User: The target is a DUF1653 domain-containing protein from Bacteroidales.

Target sequence: MDETKNYYRHFKGKKYYRHFKGGKYMVLTEGQDSESLIPVVIYQALYGEQKVWVRPKDMFYGTVTIDGVEFSRFKEITKEEAYGKD

Starting minibinder: MIVLTPRESRDGRRLTFYDADDPAAADRPRKSIMVDLDEAELSEAARRELARAIADALEDYFNGRGEGEPQ

Here is the predicted structure of the unmutated complex.
Amino acid sequence: MDETKNYYRHFKGKKYYRHFKGGKYMVLTEGQDSESLIPVVIYQALYGEQKVWVRPKDMFYGTVTIDGVEFSRFKEITKEEAYGKD
Amino acid sequence: MIVLTPRESRDGRRLTFYDADDPAAADRPRKSIMVDLDEAELSEAARRELARAIADALEDYFNGRGEGEPQ
């Protein structure tokens, strides 16, 4: 019945990520600001309301520093881990 | 507050999102994002729903993020 939330069936190379605070996401596609030319990543939460979000590509694939230690902001995970138990 | 209108390319492979309050910006959009679609064949309903979901996310992005966005 509810077909609107299953957007990822329409994109190739579906990759899954875990945010450093624990949430799981899937990248839907990339885009580009037509004026600034900044590339962006369009991604969807795999929990809750499954909202779609946008952020600069550099930030999505970049790092965060917590107490002097660098971590990936989004770490790639397998499809099994994205939909499996944690 | 920016409101974005999705526009589909002729070949259906790209969506462009424009500021709805600036129709003169069709030639030179000030706030627009191009989004490439990997799949060539989407139903019209699925494409429309995807475009709306992306437009909503882009509006949040340009208007300032509220609670709920991952850090």

All structures and effects here come from computing and comparing predicted complexes, not from measurement. What happens with binder mutations Leu37 to Trp and Leu50 to Ile?

Model: Predicted binding is about the same, so the starting design remains the incumbent. In the binder's loop, Trp37 keeps leucine's contact with target Phe11 and also reaches Thr29. On the helix, Ile50 lies against target Tyr7 and Phe11, as the similarly hydrophobic leucine does.

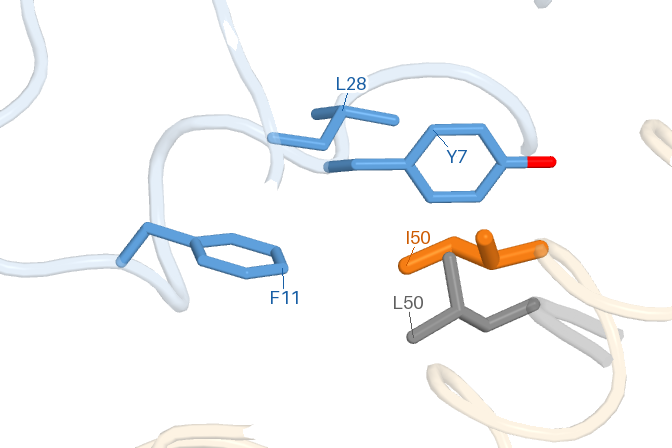
Leu50 to Ile, with the old side chain gray, the new one orange, and target Tyr7, Phe11 and Leu28 blue. Dashes in these pictures mark polar contacts in a single prediction; the text goes by what most predictions agree on, which may be fewer bonds.

User: What about Arg30 to Val with Asp36 to Phe?

Model: This candidate is predicted to bind about as tightly, and the incumbent stays. Val30 gives up a marginal contact with target Glu35. Phe36 adds packing against target Glu30 and Gly31, while the backbone hydrogen bonds to Thr29 and Glu30 survive the change of side chain.

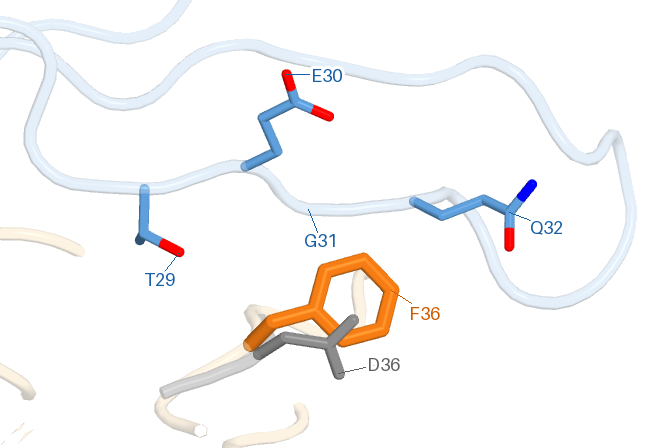
Asp36 to Phe, beside target Thr29, Glu30, Gly31 and Gln32.

User: And Glu39 to Asp with Phe62 to Leu?

Model: Predicted binding hardly changes, and neither is kept. The shorter Asp39 rests against target Lys12, which glutamate only grazes. Binder position 62 just brushes target Asp33 with either side chain.

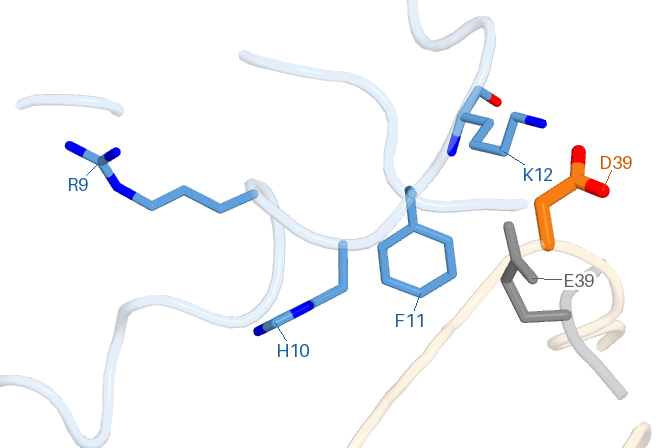
Glu39 to Asp, near target Arg9, His10, Phe11 and Lys12.

User: How do Glu39 to Gln and Ala40 to Asn fare?

Model: The candidate is predicted to bind more tightly and becomes the incumbent. The binder loop loses a negative charge near target His10, Phe11 and Lys12, but neither new amide makes a lasting contact. Elsewhere, binder Tyr61 gains packing against target Val40. The local contacts do not explain the gain, and neither mutation can be credited alone.

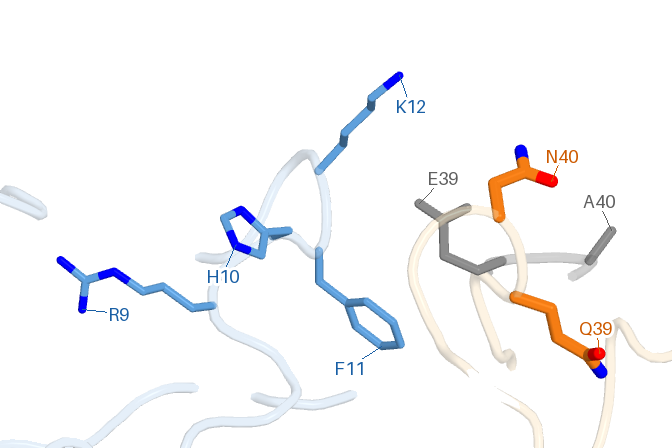
Glu39 to Gln and Ala40 to Asn, with target Arg9, His10, Phe11 and Lys12.

User: What do Leu50 to Asp and Pro70 to Asp do?

Model: Predicted binding is weaker, so both are dropped. Binder Pro70 nestles among target His19, Tyr25, Tyr43 and Trp53. Asp70 instead forms salt bridges with target Arg55 and Arg73, but the pose shifts and binder Gln71 loses its backbone hydrogen bonds to those arginines. Asp50 leaves target Tyr7 and puts a charge against Phe11. Either mutation may hurt by replacing nonpolar packing on aromatic rings with a carboxylate.

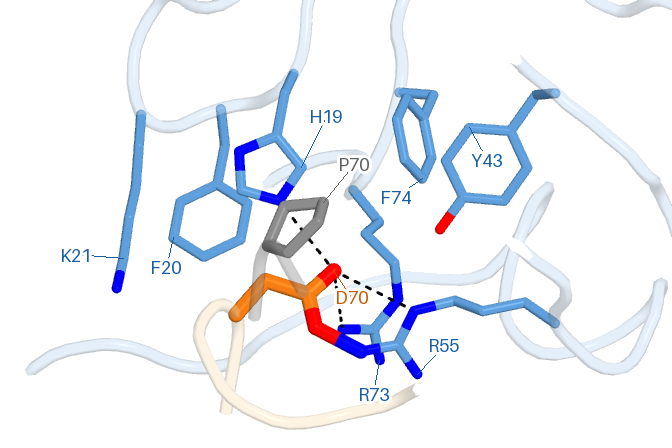
Pro70 to Asp, among target His19, Phe20, Tyr43, Arg55 and Arg73.

User: How about Arg30 to Lys and Glu69 to Met?

Model: Predicted binding is similar, leaving the incumbent in place. Lys30 loses arginine's salt bridge to target Glu35. Met69 loses the one to target Arg55 but still leans on Trp53. This suggests that neither bridge is essential.

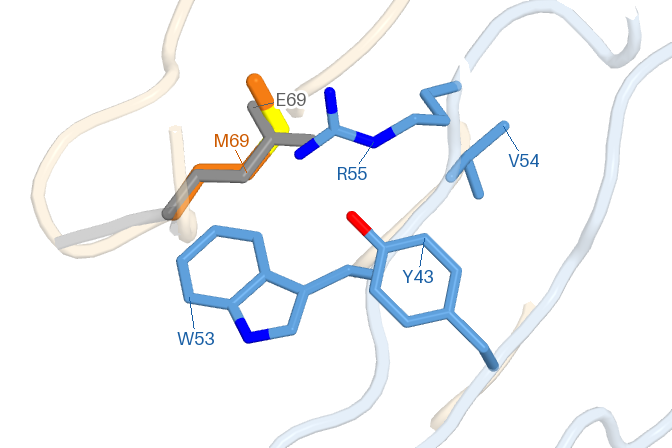
Glu69 to Met, with target Tyr43, Trp53, Val54 and Arg55.

User: What does Glu49 to Trp do?

Model: It makes predicted binding stronger, and Trp49 joins the incumbent. Glutamate at this helix position scarcely reaches target Tyr7, whereas tryptophan packs against Thr4, Lys5 and Tyr7. Binder Leu42 and Ala46 also meet that tyrosine, although Ile33 loses its contacts with target Gln32 and Asp33. The gain belongs to this single mutation, probably because the broad indole ring covers surface that glutamate leaves open.

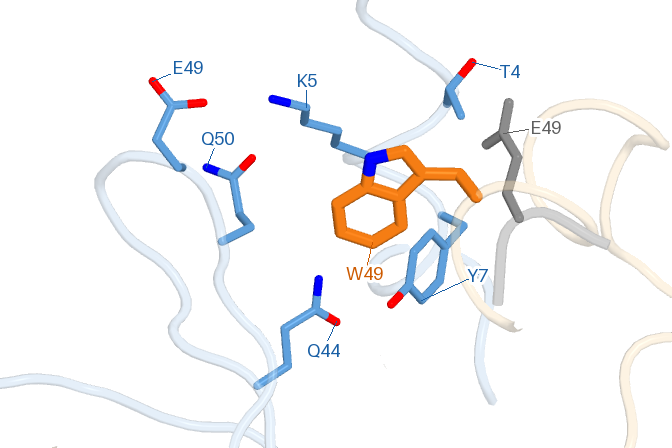
Glu49 to Trp, near target Thr4, Lys5, Tyr7 and Gln44.

User: And Asp36 to Asn, Leu58 to Phe and Phe62 to Arg?

Model: This candidate is predicted to bind more weakly and is set aside. Asn36 keeps the backbone hydrogen bond to target Thr29, Phe58 extends from target Val54 to Val40 and Ile42, and Arg62 turns packing against target Asp33 into a salt bridge. However, binder Lys31 loses its own bridge to Asp33, and Ala46 leaves target Tyr7. The new bridge may merely replace the old, but the contacts give no clear cause for the decline.

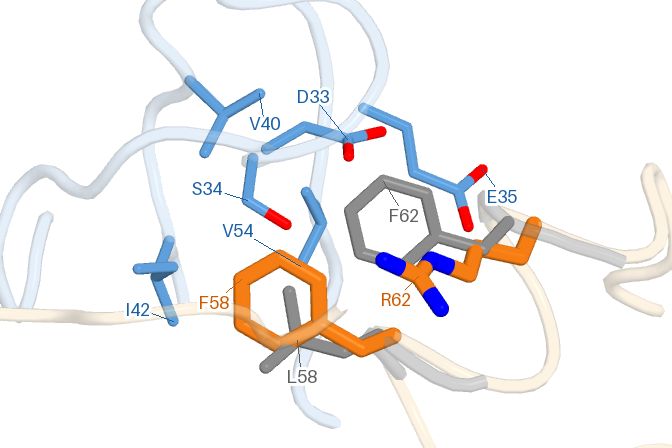
Leu58 to Phe and Phe62 to Arg, with target Asp33, Val40, Ile42 and Val54.

User: What about Glu41 to Ser?

Model: Predicted binding is essentially unchanged, so Glu41 stays. Both side chains only skim target His10, suggesting that this loop position contributes little in the current pose.

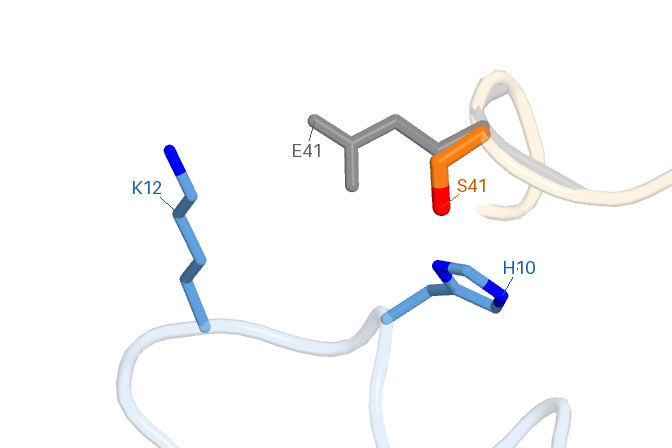
Glu41 to Ser, near target His10 and Lys12.

User: What comes of Leu37 to Phe with Leu42 to Val?

Model: Predicted binding is far weaker, and the incumbent stands. Phe37 makes fuller contact with target Phe11, while Val42 keeps Phe11 but loses Tyr7. Further away, binder Ser32 loses a hydrogen bond to target Ser34, and binder Tyr61 leaves target Val40. Since an earlier candidate tolerates bulky Trp37, valine's shorter reach is a plausible cause, though it is not tested alone.

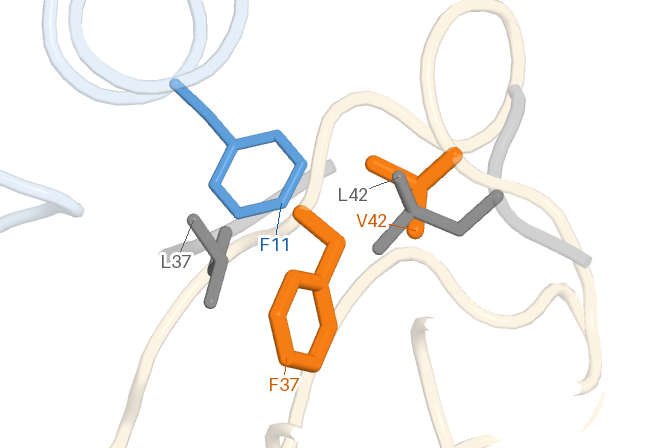
Leu42 to Val and Leu37 to Phe beside target Phe11, with the old binder overlaid on the new pose.

User: How about Ser32 to Gln, Tyr61 to Met and Gln71 to Trp?

Model: The candidate is predicted to bind about equally well and is not adopted. Gln32 preserves the backbone pairing with target Ser34, while Met61 loses most of tyrosine's packing. Trp71 trades hydrogen bonds to target Lys21, Arg55 and Arg73 for packing against Arg55 and Met59. The pose shifts and binder Met34 pairs with the backbone of target Gln32, so gains may offset losses.

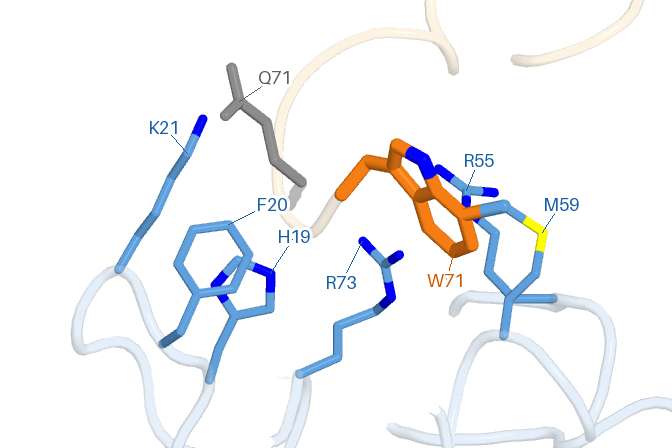
Gln71 to Trp, among target His19, Phe20, Lys21, Arg55, Met59 and Arg73.

User: And Ala46 to His, Tyr61 to Phe and Gln71 to Tyr?

Model: Together they give weaker predicted binding, and none is kept. His46 stays against target Tyr7, but Phe61 no longer rests on target Val40, Val54 and Pro56. Tyr71 loses glutamine's hydrogen bonds and only grazes target His19 and Lys21. Unlike Trp71, it offers little packing in return, which may contribute to the decline.

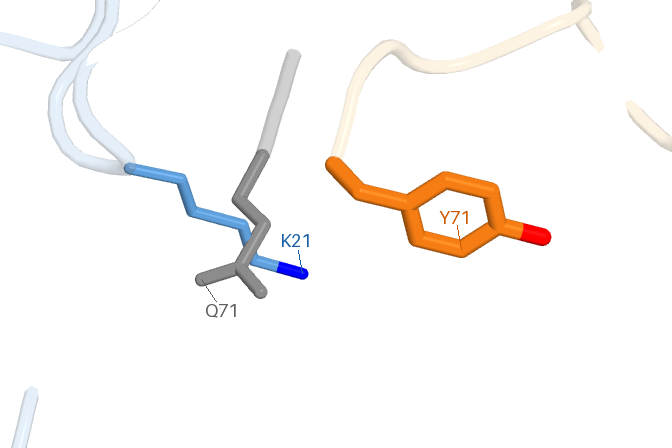
Gln71 to Tyr near target Lys21, with the old binder overlaid on the new pose.

User: What happens with Leu42 to Met, Ala53 to Ile and Gly66 to Asp?

Model: Predicted binding holds level, so the incumbent remains. Met42 moves from target Tyr7 and Phe11 to His10, Ile53 loses alanine's contact with target Val52, and Asp66 stays at the fringe of target Trp53. Binder Ile33 regains packing against target Gln32 and Asp33, perhaps compensating.

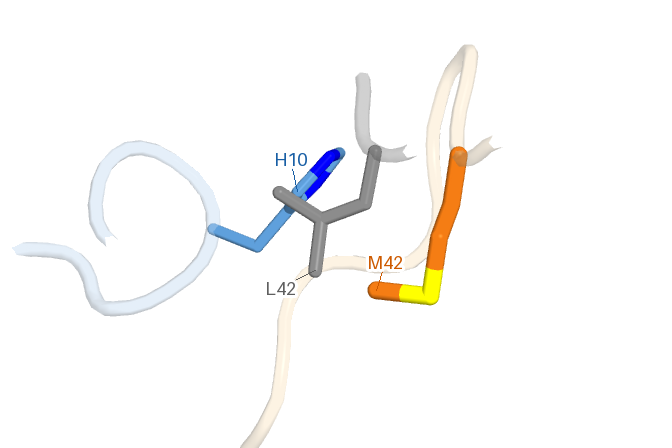
Leu42 to Met beside target His10, with the old binder overlaid on the new pose.

User: What about Val35 to Lys and Gln71 to Glu?

Model: This candidate is predicted to bind much more weakly and is discarded. Lys35 loses valine's packing against target Thr29 and finds no stable partner. Glu71 forms a salt bridge with target Lys21 but loses the backbone hydrogen bond to Arg55. The pose shifts, and binder Lys31 loses its bridges to target Asp33 and Glu35. Either new charge could be responsible.

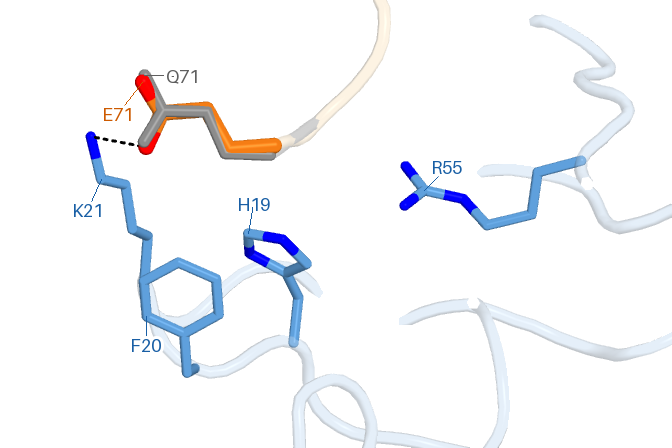
Gln71 to Glu, with target His19, Phe20, Lys21 and Arg55.

User: How do Tyr61 to Leu, Gly66 to Pro and Glu69 to Leu fare?

Model: Predicted binding is stronger, and all three enter the incumbent. Leu61 moves from target Val40, Val54 and Pro56 to Trp53. Leu69 also lies against Trp53, giving up glutamate's polar bonds to target Tyr43 and Arg55. Pro66 makes little contact but may stiffen the loop. In the shifted pose, binder Ile33 meets target Val54, and binder Met34 pairs with target Gln32. Nonpolar cover around the tryptophan plausibly helps, though no mutation is isolated.

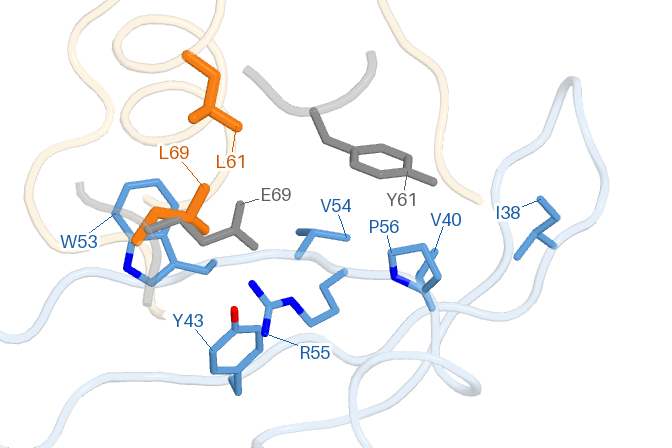
Glu69 to Leu and Tyr61 to Leu, around target Val40, Tyr43, Trp53, Val54, Arg55 and Pro56.

User: And Leu42 to Arg with Ala46 to Lys?

Model: The pair weakens predicted binding and is not retained. Arg42 loses leucine's packing against target His10 and Phe11, while Lys46 keeps His10 but loses Tyr7. Binder Glu41 also loses its salt bridge to target Lys12. Long, positively charged side chains seem a poor match for this patch, at least together.

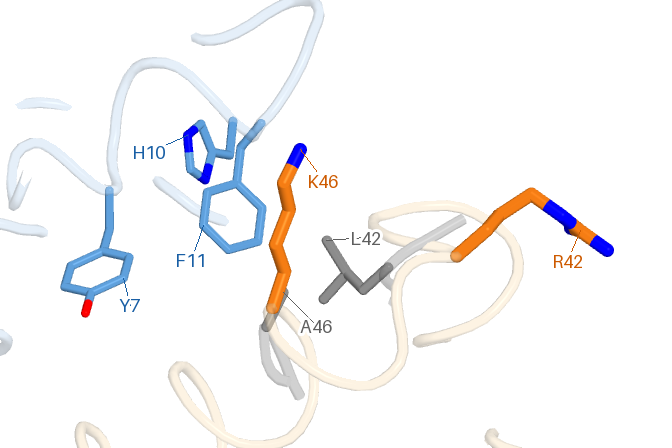
Ala46 to Lys and Leu42 to Arg, near target Tyr7, His10 and Phe11.

User: What do Trp49 to Met and Gln71 to Tyr do?

Model: Predicted binding is far weaker, so the incumbent is unchanged. Its Trp49 now spans target Tyr7, Phe11, Leu28, Gln44 and Val52, whereas Met49 packs only against Thr4 and Tyr7, with a backbone hydrogen bond to Tyr8. Tyr71 loses all stable contact, including backbone bonds to target His19, Arg55 and Arg73. Loosening both sites at once probably explains the size of the drop.

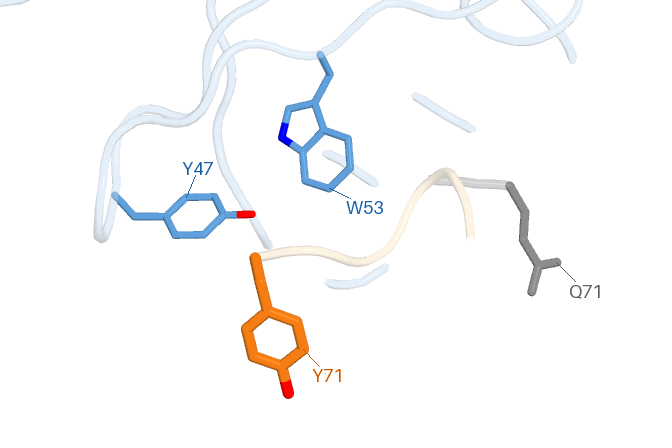
Gln71 to Tyr with target Tyr47 and Trp53, the old binder overlaid on the new pose.

User: Which design is best overall?

Model: It is the incumbent carrying Glu39 to Gln, Ala40 to Asn, Glu49 to Trp, Tyr61 to Leu, Gly66 to Pro and Glu69 to Leu. It is predicted to bind far more tightly than the start, and its interface is modelled with confidence.

Final sequence: MIVLTPRESRDGRRLTFYDADDPAAADRPRKSIMVDLDQNELSEAARRWLARAIADALEDLFNGRPEGLPQ

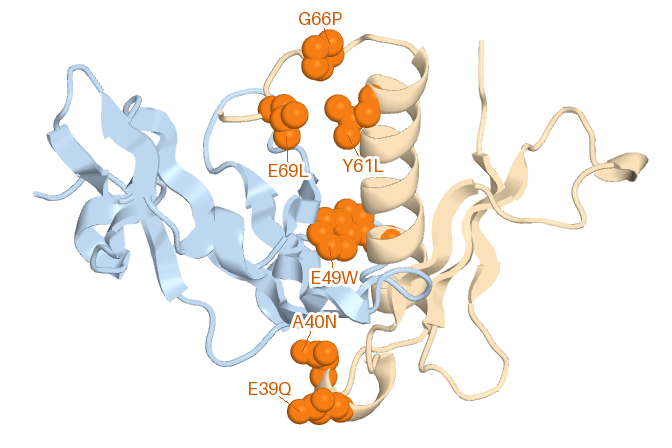
The final complex, with the target pale blue, the binder pale orange and the mutated side chains as orange spheres.

User: What does this target want from a binder?

Model: The predictions favor nonpolar cover for its aromatic patches. The clearest case is tryptophan at binder position 49, joined around target Tyr7, His10 and Phe11 by Leu42, Ala46 and Leu50. Around target Trp53, they favor binder Leu61 and Leu69, introduced together with Pro66, alongside the original Pro70.

Polar contacts complete the modelled interface. Binder residues 32 and 34 pair with the backbone of target Ser34 and Gln32, binder Lys31 bridges to target Asp33, and binder Gln71 makes backbone hydrogen bonds to target His19, Arg55 and Arg73. Neutral amides at binder positions 39 and 40 are favored as a pair, for unclear reasons.

The predictions argue against charges at binder positions 35, 42, 46, 50 and 70, valine at 42, methionine at 49, and tyrosine or glutamate at 71, although each warning comes from combined mutations. They also suggest that a new salt bridge is poor compensation for lost packing or backbone hydrogen bonds.